Nanobody variants against an Enterobacterales fimbrial protein

Target: MKSITILIAFVTSMILYSSGQYVYAGSANIKLSGSLVSEPCILGDGQNGKDITVDFGTIPAKNFYSIYSNRTWTQNFKIVLLDCDLTLGNLVKITFNGTEDAEQPGLLAITSVDGVQHIALGIESEAGIELPVNQETSAYTLKTGTTELNFMAYVQASEYGIKNKAIGFGNFNAVATFSLEYP

Starting nanobody (numbered sequentially, like the target): QVQLQESGGGLVQAGGSLRLSCTTSGLTSRIYLVSWFRQAPGEEREFVGAINRPLGLTDYADSVKGRFTISRDNAKNTFYLQMNSLKTEDTAVYYCAALTRPTGSRNVDYDYWGQGTQVTVSS

The predicted pose of the binder on its target:
């Protein structure tokens, strides 16, 4: 009789713990990802719901204070579309959604726990055309089957940051999503 | 994929002024920086000044500071070299050159070059 009471108490405790964990358990691996609307393609490269990471490594802060290097070298990234069915259309447009930098219109704002300021992320097409955040690109042509959309990213200092030598040191990051539109 | 063409050269008296143009065409969105160089007969090519495209920041050789000004007109894809208080030592062929990437230095191999325009300063 006492053993049954102890068992009920343990089961009740497990239910309370399970309820708490199950309510909040969806946060650990949910990251920024592309958004999808109506599509003739599927998002490829096993990247459904996965982040696209661009790593600039270590950048000497003094590089930003020169007119010859106030922007980093570009880093490539891509969006891969699979199983494209061109009977639904052969064009796609992209919008990179995120917080626009207050100093540098069209660039993606950074965040930094170390107080890095006055830098932002720019996005370019493969041809080097600036792609402002929250603005739809020109159309890209789809291929039957697999289509790769190639882009470049860079880090740029603002005029204020350069003039006042105010960029600082430490880690920074930025987050964006993308949306695909099929005209 | 970028083409550069200088214009505006000619003969001018010492103390005079002249404006050179560097007209760009092709994949001009890839231009990061434009520099002006000059070369007198029998001498090495000399840096004159530079402007970067993103912010319009400039750099000048000591020999031209305060006399020369570089500017741009994005709508016309054109870069300007305004030369004031000209001296006979400024006589040279002037070139514009473009970089499509950040380099950290003005002393690099430029990706694209113009054909040059002659500037002659008479005394």
């Amino acid at each position: 009789m006492k053993s049954i009471t102890i068992l009920i108490a343990f089961v009740t405790s497990m239910i309370l713990y399970s309820s708490g964990q199950y309510v909040y358990a969806g946060s650990a691996n949910i990251k920024l990802s592309g958004s999808l609307v109506s599509e003739p393609c599927i998002l490829g490269d096993g990247q459904n719901g996965k982040d696209i990471t661009v790593d600039f490594g270590t950048i000497p802060a003094k590089n930003f204070y020169s007119i010859y290097s106030n922007r980093t070298w570009t880093q490539n990234f891509k969006i891969v579309l699979l199983d494209c069915d061109l009977t639904l259309g052969n064009l796609v447009k992209i919008t990179f959604n995120g917080t626009e930098d207050a100093e540098q219109p069209g660039l993606l704002a950074i965040t930094s726990v170390d107080g890095v300021q006055h830098i932002a992320l720019g996005i370019e097409s493969e041809a080097g055309i600036e792609l402002p955040v929250n603005q739809e690109t020109s159309a890209y042509t789809l291929k039957t089957g697999t289509t790769e959309l190639n882009f470049m990213a860079y880090v740029q200092a603002s005029e204020y940051g350069i003039k006042n030598k105010a960029i600082g040191f430490g880690n920074f990051n930025a987050v964006a999503t993308f949306s695909l539109e099929y005209p | 994929q970028v083409q550069l063409q200088e214009s505006g050269g000619g003969l001018v008296q010492a103390g005079g002024s002249l404006r050179l143009s560097c007209t760009t065409s092709g994949l001009t969105s890839r231009i990061y920086l434009v520099s002006w160089f000059r070369q007198a007969p029998g001498e090495e090519r000399e840096f004159v000044g530079a402007i970067n495209r993103p912010l319009g920041l400039t750099d000048y050789a000591d020999s031209v500071k305060g006399r020369f000004t570089i500017s741009r007109d994005n709508a016309k894809n054109t870069f300007y070299l305004q030369m004031n208080s000209l001296k006979t030592e400024d006589t040279a062929v002037y070139y514009c050159a473009a970089l499509t990437r950040p380099t950290g230095s003005r002393n690099v191999d430029y990706d694209y070059w113009g054909q040059g325009t002659q500037v002659t300063v008479s005394s």

All structures and binding outcomes here are predicted, not measured.

1. Mutating nanobody Leu57 to Phe and Ser105 to Ala makes predicted affinity fall sharply. Leu57, in CDR2, rests against target Ile67, while Ser105, in CDR3, only grazes target Tyr68. The variant cannot be placed reliably, perhaps because the ring crowds Ile67. The starting design remains the current lead.

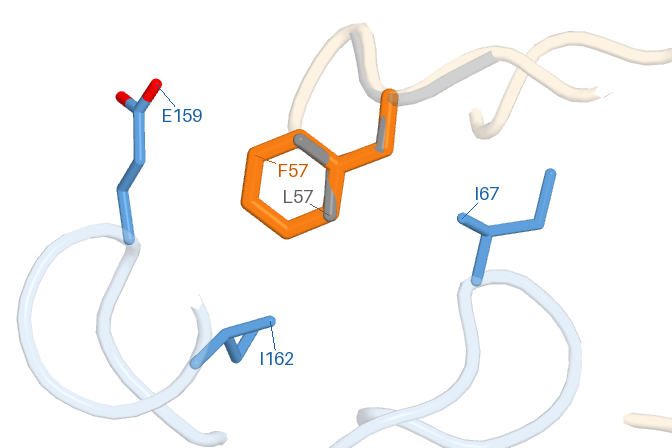
Leu57 to Phe near target Ile67, Glu159 and Ile162, with the variant laid onto the earlier pose (old side chain gray, new orange, target blue). The close-ups each come from a single predicted structure, whose polar contacts are dashed; the description keeps to bonds found in a majority of the models.

2. With Leu57 to Ile and Ser105 to Thr, the modelled interaction gets much weaker. The binding mode is again uncertain. Both side chains branch close to the backbone, which may fit poorly beside target Ile67 and Tyr68.

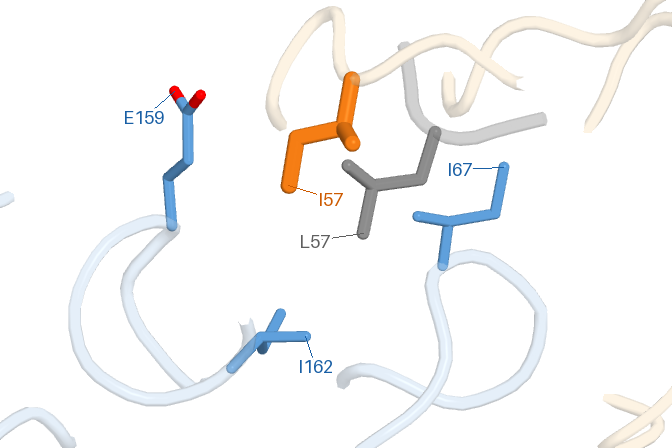
Leu57 to Ile, with target Ile67, Glu159 and Ile162.

3. Asp59 to Tyr scores far below the current lead. This CDR2 aspartate lies against target Ile67 and Tyr68 and hydrogen-bonds to Tyr68. No dependable complex emerges with tyrosine, suggesting that the site suits a short polar group better than a ring.

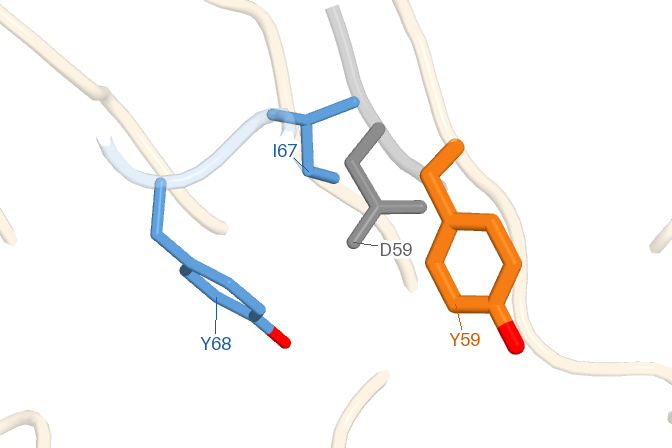
Asp59 to Tyr, with target Ile67 and Tyr68.

4. Ala50 to Asn with Thr58 to Asn is predicted to be very damaging. In CDR2, Ala50 touches target Tyr68 and Thr58 skims target Ile67. The variant's placement is unresolved, though Asn50 may simply be too large for the space beside Tyr68.

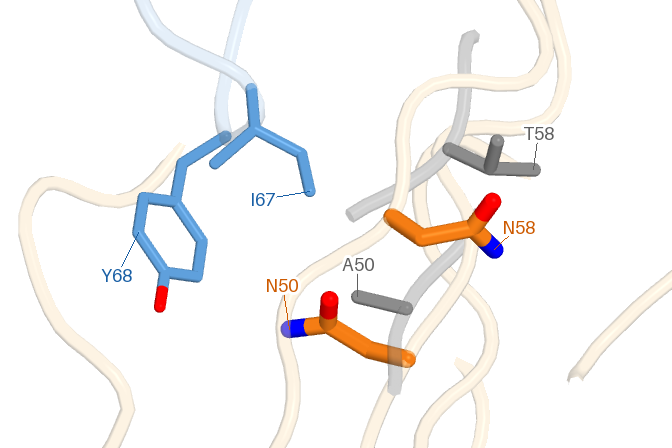
Ala50 to Asn and Thr58 to Asn, with target Ile67 and Tyr68.

5. Predicted affinity decreases for Arg30 to Ser with Asn52 to Gln. Arg30, in CDR1, contacts target Ala127, while Asn52, in CDR2, hydrogen-bonds to target Asn70 and the Ile67 backbone. The longer glutamine might overshoot those partners, but the pose is too uncertain to tell.

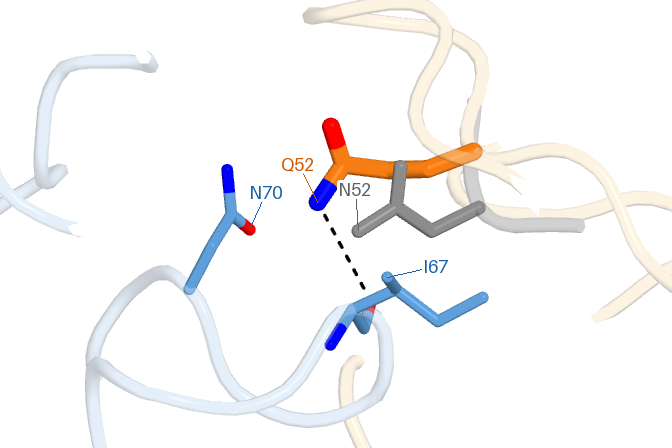
Asn52 to Gln, with target Ile67 and Asn70.

6. Combining Tyr32 to Trp, Leu55 to Phe and Asp59 to Trp greatly weakens the modelled interaction. Tyr32, in CDR1, hydrogen-bonds to the target's Ile67 backbone and Asn70, and leans on its Tyr68 and Arg71. Leu55, in CDR2, is peripheral. No reliable pose results, plausibly because tryptophan cannot reproduce the hydrogen bonds of Tyr32 or Asp59.

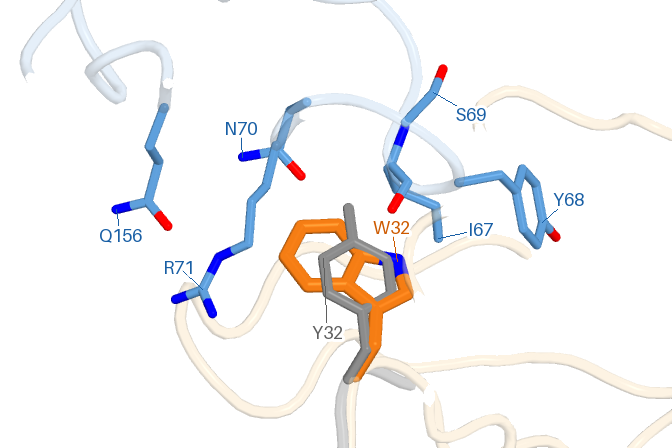
Tyr32 to Trp near target Ile67 to Arg71 and Gln156, with the variant laid onto the earlier pose.

7. With Ser29 to Phe, Leu55 to Ile and Thr58 to Glu, predicted affinity rises. In CDR1, Phe29 covers target Gly128 as well as the Ile129 that serine reached. Ile55 settles against target Glu159, which leucine only brushed, and Glu58 stays marginal. Closer packing may outweigh the lost contacts of Arg30 with target Ala127 and Ala50 with target Tyr68. This variant becomes the current lead.

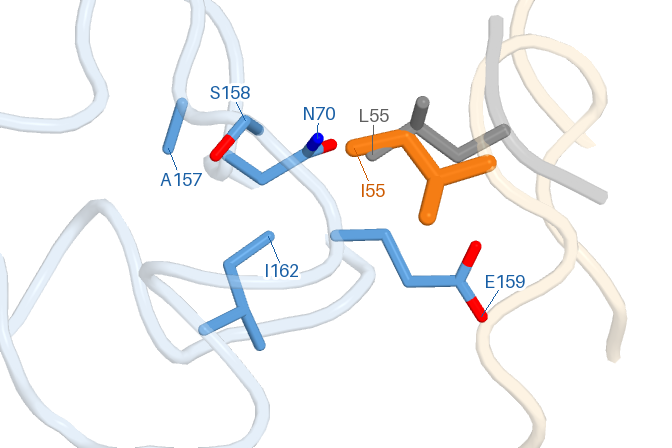
Leu55 to Ile, with target Asn70, Ala157, Ser158, Glu159 and Ile162.

8. Tyr32 to Phe together with Leu57 to Phe scores well below the current lead, and no trustworthy complex forms. Phe32 lacks the hydroxyl available for bonding to the target loop around Asn70. Phe57 also adds bulk where leucine meets target Ile67 and Ile162, so either could be responsible.

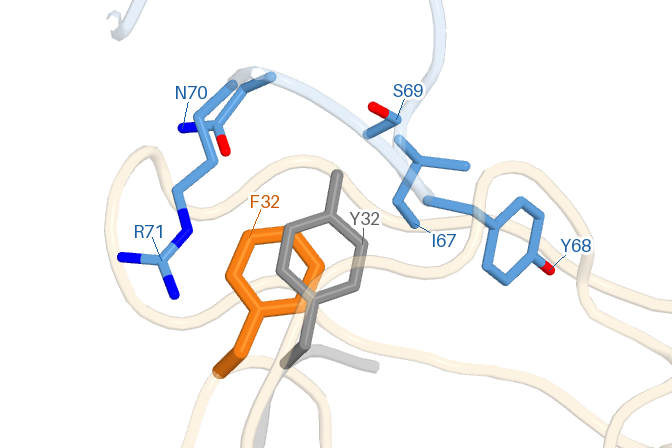
Tyr32 to Phe, with target Ile67 to Arg71.

9. Ala50 to Ile with Glu58 to Ile brings a steep fall in predicted affinity. Both original residues sit at the fringe of target Ile67, with Ala50 also near Tyr68. The pose is undetermined, but as in variant 4, position 50 may lack room for a larger side chain.

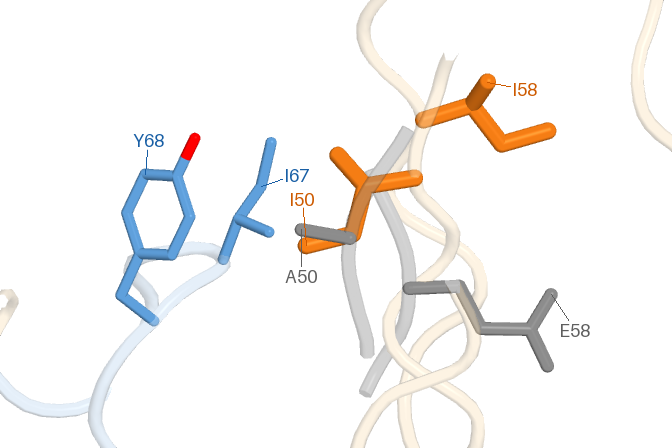
Ala50 to Ile and Glu58 to Ile, with target Ile67 and Tyr68.

10. Leu57 to Gly is predicted to be advantageous. Glycine gives up leucine's packing against target Ile67 and Ile162, and Asn52 and Asp59 also ease off Ile67. Arg30 loses a hydrogen bond to the target's Ala127 backbone. However, Ala50 regains target Tyr68 and Ile55 reaches target Gln156, so removing the side chain may let CDR2 seat better. This is now the current lead.

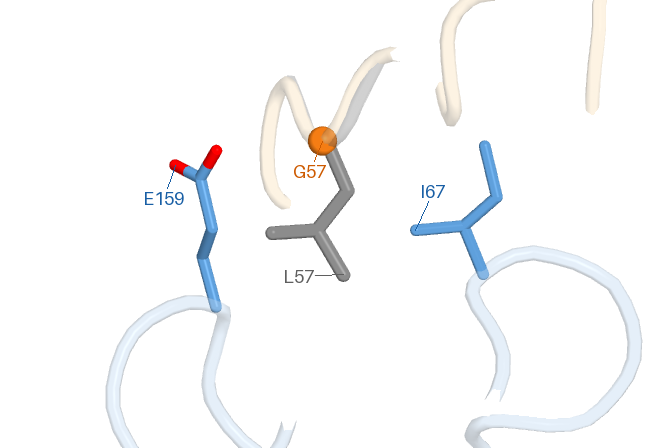
Leu57 to Gly near target Ile67 and Glu159, with the old binder laid onto the new pose.

11. The modelled interaction gets far weaker with Gly57 to Leu, Asp59 to Ile and Arg106 to Gly. Leu57 returns to target Ile67 and Ile162, while the gains at Ala50 and Ile55 disappear. Ile59 touches target Tyr68 but cannot hydrogen-bond to it, and Gly106, in CDR3, loses arginine's packing there. Greasy contact with Ile67 seems a poor trade for this hold on Tyr68.

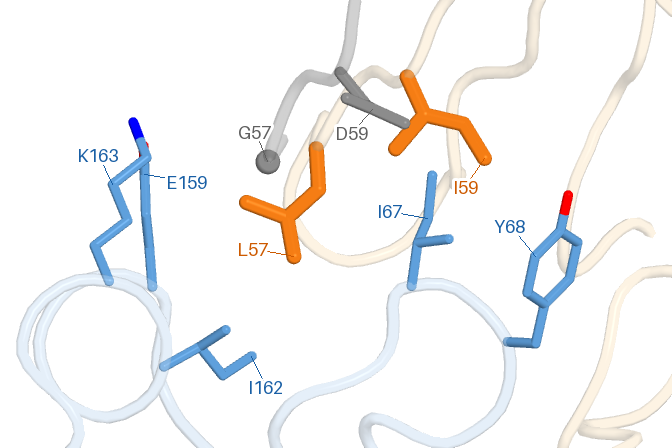
Gly57 to Leu and Asp59 to Ile, with target Ile67, Tyr68, Glu159, Ile162 and Lys163.

12. For Phe29 to Tyr with Arg53 to Tyr, predicted affinity decreases markedly. Tyr29 keeps target Ile129 but loses Gly128. In CDR2, Arg53 forms a salt bridge with target Glu130 in the current lead, whereas Tyr53 finds no stable partner. Pro102, in CDR3, also leaves target Arg71. The missing charge pair may contribute to the drop.

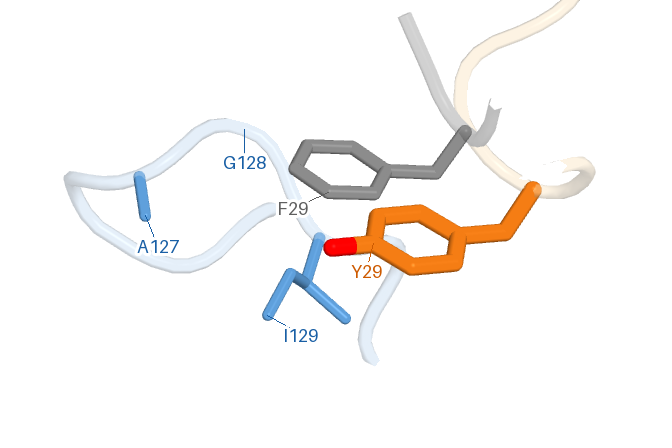
Phe29 to Tyr, with target Ala127, Gly128 and Ile129.

13. Tyr110 to Trp scores below the current lead. This CDR3 tyrosine only grazes target Tyr68, and tryptophan makes no lasting contact. The cost seems indirect: Tyr32 loses its hydrogen bond to the target's Ile67 backbone and its packing with Tyr68, and Leu33, in CDR1, slips off Ile67. Arg30 regains its bond to target Ala127, apparently without compensating.

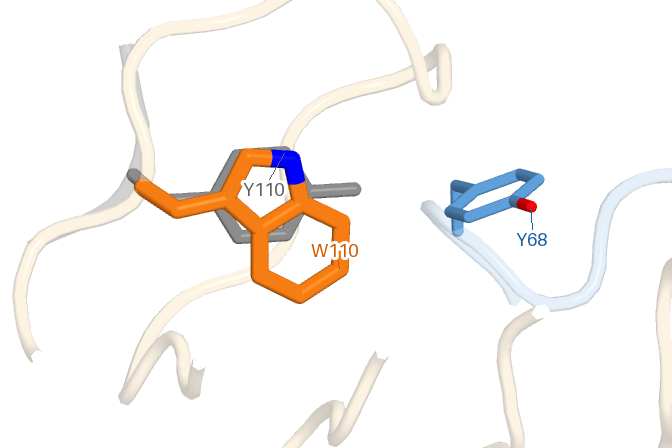
Tyr110 to Trp, with target Tyr68.

14. Tyr32 to Pro with Thr103 to Asp is predicted to be severely damaging. Proline removes the ring and hydroxyl that engage the target's Ile67 to Arg71 loop. Aspartate adds charge where the CDR3 backbone hydrogen-bonds to that of target Tyr68. The model finds no convincing arrangement, and either mutation could be the cause.

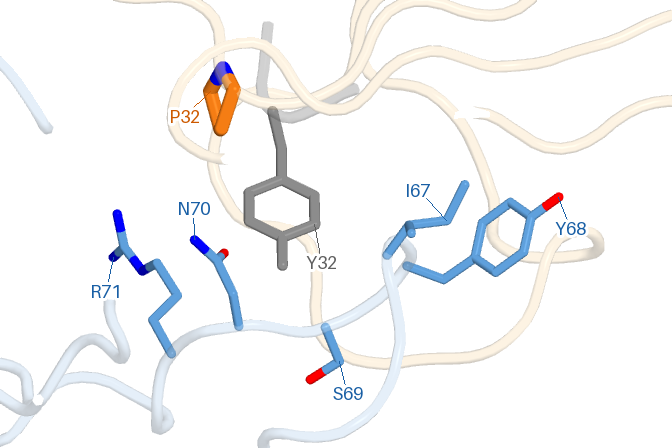
Tyr32 to Pro, with target Ile67 to Arg71.

15. Predicted affinity falls with Arg53 to Trp, Ile55 to Val and Gly104 to Thr. Trp53 abandons the salt bridge to target Glu130, and Thr104 loses glycine's backbone hydrogen bond with target Tyr68. Tyr32 and Leu33 also loosen from target Ile67. These losses probably outweigh the new contacts of Val55 with target Ser158 and Thr103 with target Tyr68.

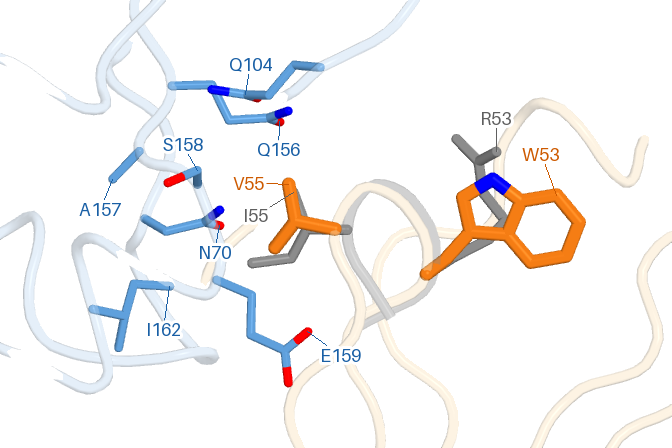
Ile55 to Val and Arg53 to Trp, with target Asn70, Gln104, Gln156 to Glu159 and Ile162.

16. Reverting Phe29 to Ser is predicted to be tolerated, with essentially no change. Serine gives up the ring's cover of target Gly128 and Ile129, while Ile55 shifts from target Gln156 to Ser158. The ring therefore seems dispensable here, and may not explain the gain in variant 7. The current lead keeps Phe29.

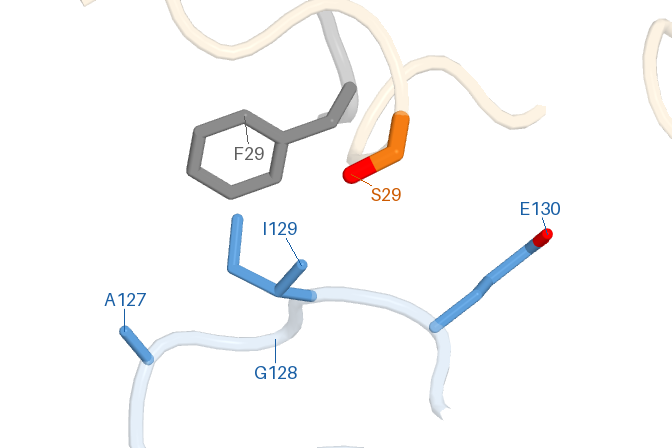
Phe29 to Ser, with target Ala127 to Glu130.

17. With Pro54 to Ser and Arg101 to Leu, predicted affinity increases. In CDR2, Ser54 hydrogen-bonds to target Gln156, which proline merely brushed, although Ile55 lets go of it. In CDR3, Leu101 lays a nonpolar side chain against target Trp73, where arginine had only a glancing contact. Either gain could account for the result, and the variant becomes the current lead.

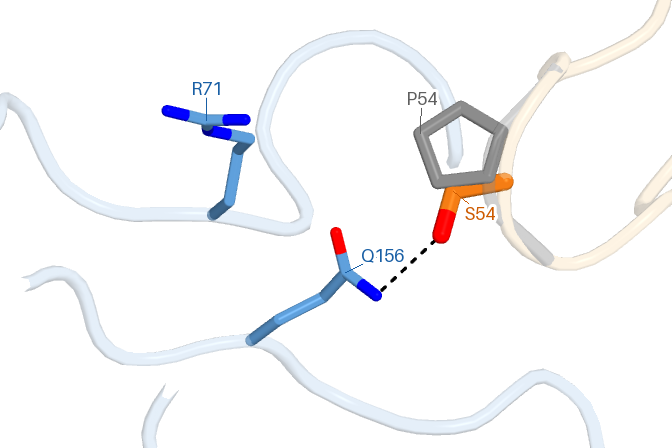
Pro54 to Ser, with target Arg71 and Gln156.

Variant 17 is the best design overall, scoring far above the start with a confidently modelled interface. It carries Ser29 to Phe, Pro54 to Ser, Leu55 to Ile, Leu57 to Gly, Thr58 to Glu and Arg101 to Leu.

Final nanobody: QVQLQESGGGLVQAGGSLRLSCTTSGLTFRIYLVSWFRQAPGEEREFVGAINRSIGGEDYADSVKGRFTISRDNAKNTFYLQMNSLKTEDTAVYYCAALTLPTGSRNVDYDYWGQGTQVTVSS

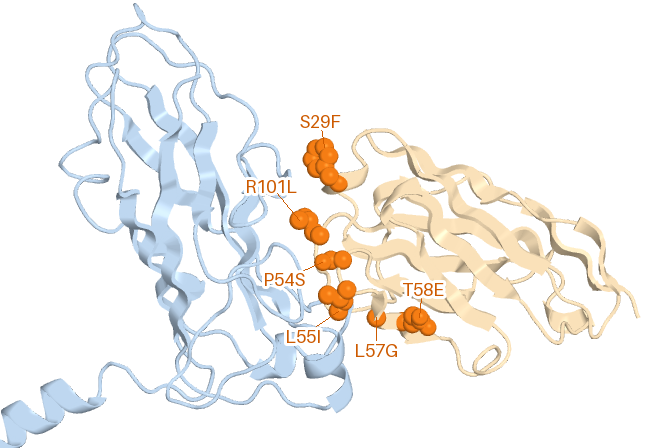
The final complex, with the target pale blue, the nanobody pale orange and side chains that differ from the start as orange spheres.

The predictions favor a binder built around the target's Ile67 to Arg71 loop, especially Tyr68. On the nanobody, Tyr32 and Asn52 supply hydrogen bonds to that loop, and Leu33, a small Ala50 and Arg106 pack around Tyr68. Short, polar Asp59 hydrogen-bonds to Tyr68, as do the backbones of Thr103 and Gly104. Glycine is preferred to leucine at nanobody position 57.

At the edges, the models favor a small hydrogen-bonding residue at 54 for target Gln156, and aliphatic side chains at 55 for target Glu159 and at 101 for target Trp73, though none was tested alone. Position 29 accepts Phe or Ser.

The predictions argue against a ring at 59 and tryptophan at 110. Less directly, since other mutations came along, they discourage bulk at 50 and 57, aromatics in place of Arg53, and replacing Tyr32, Asn52 or Gly104.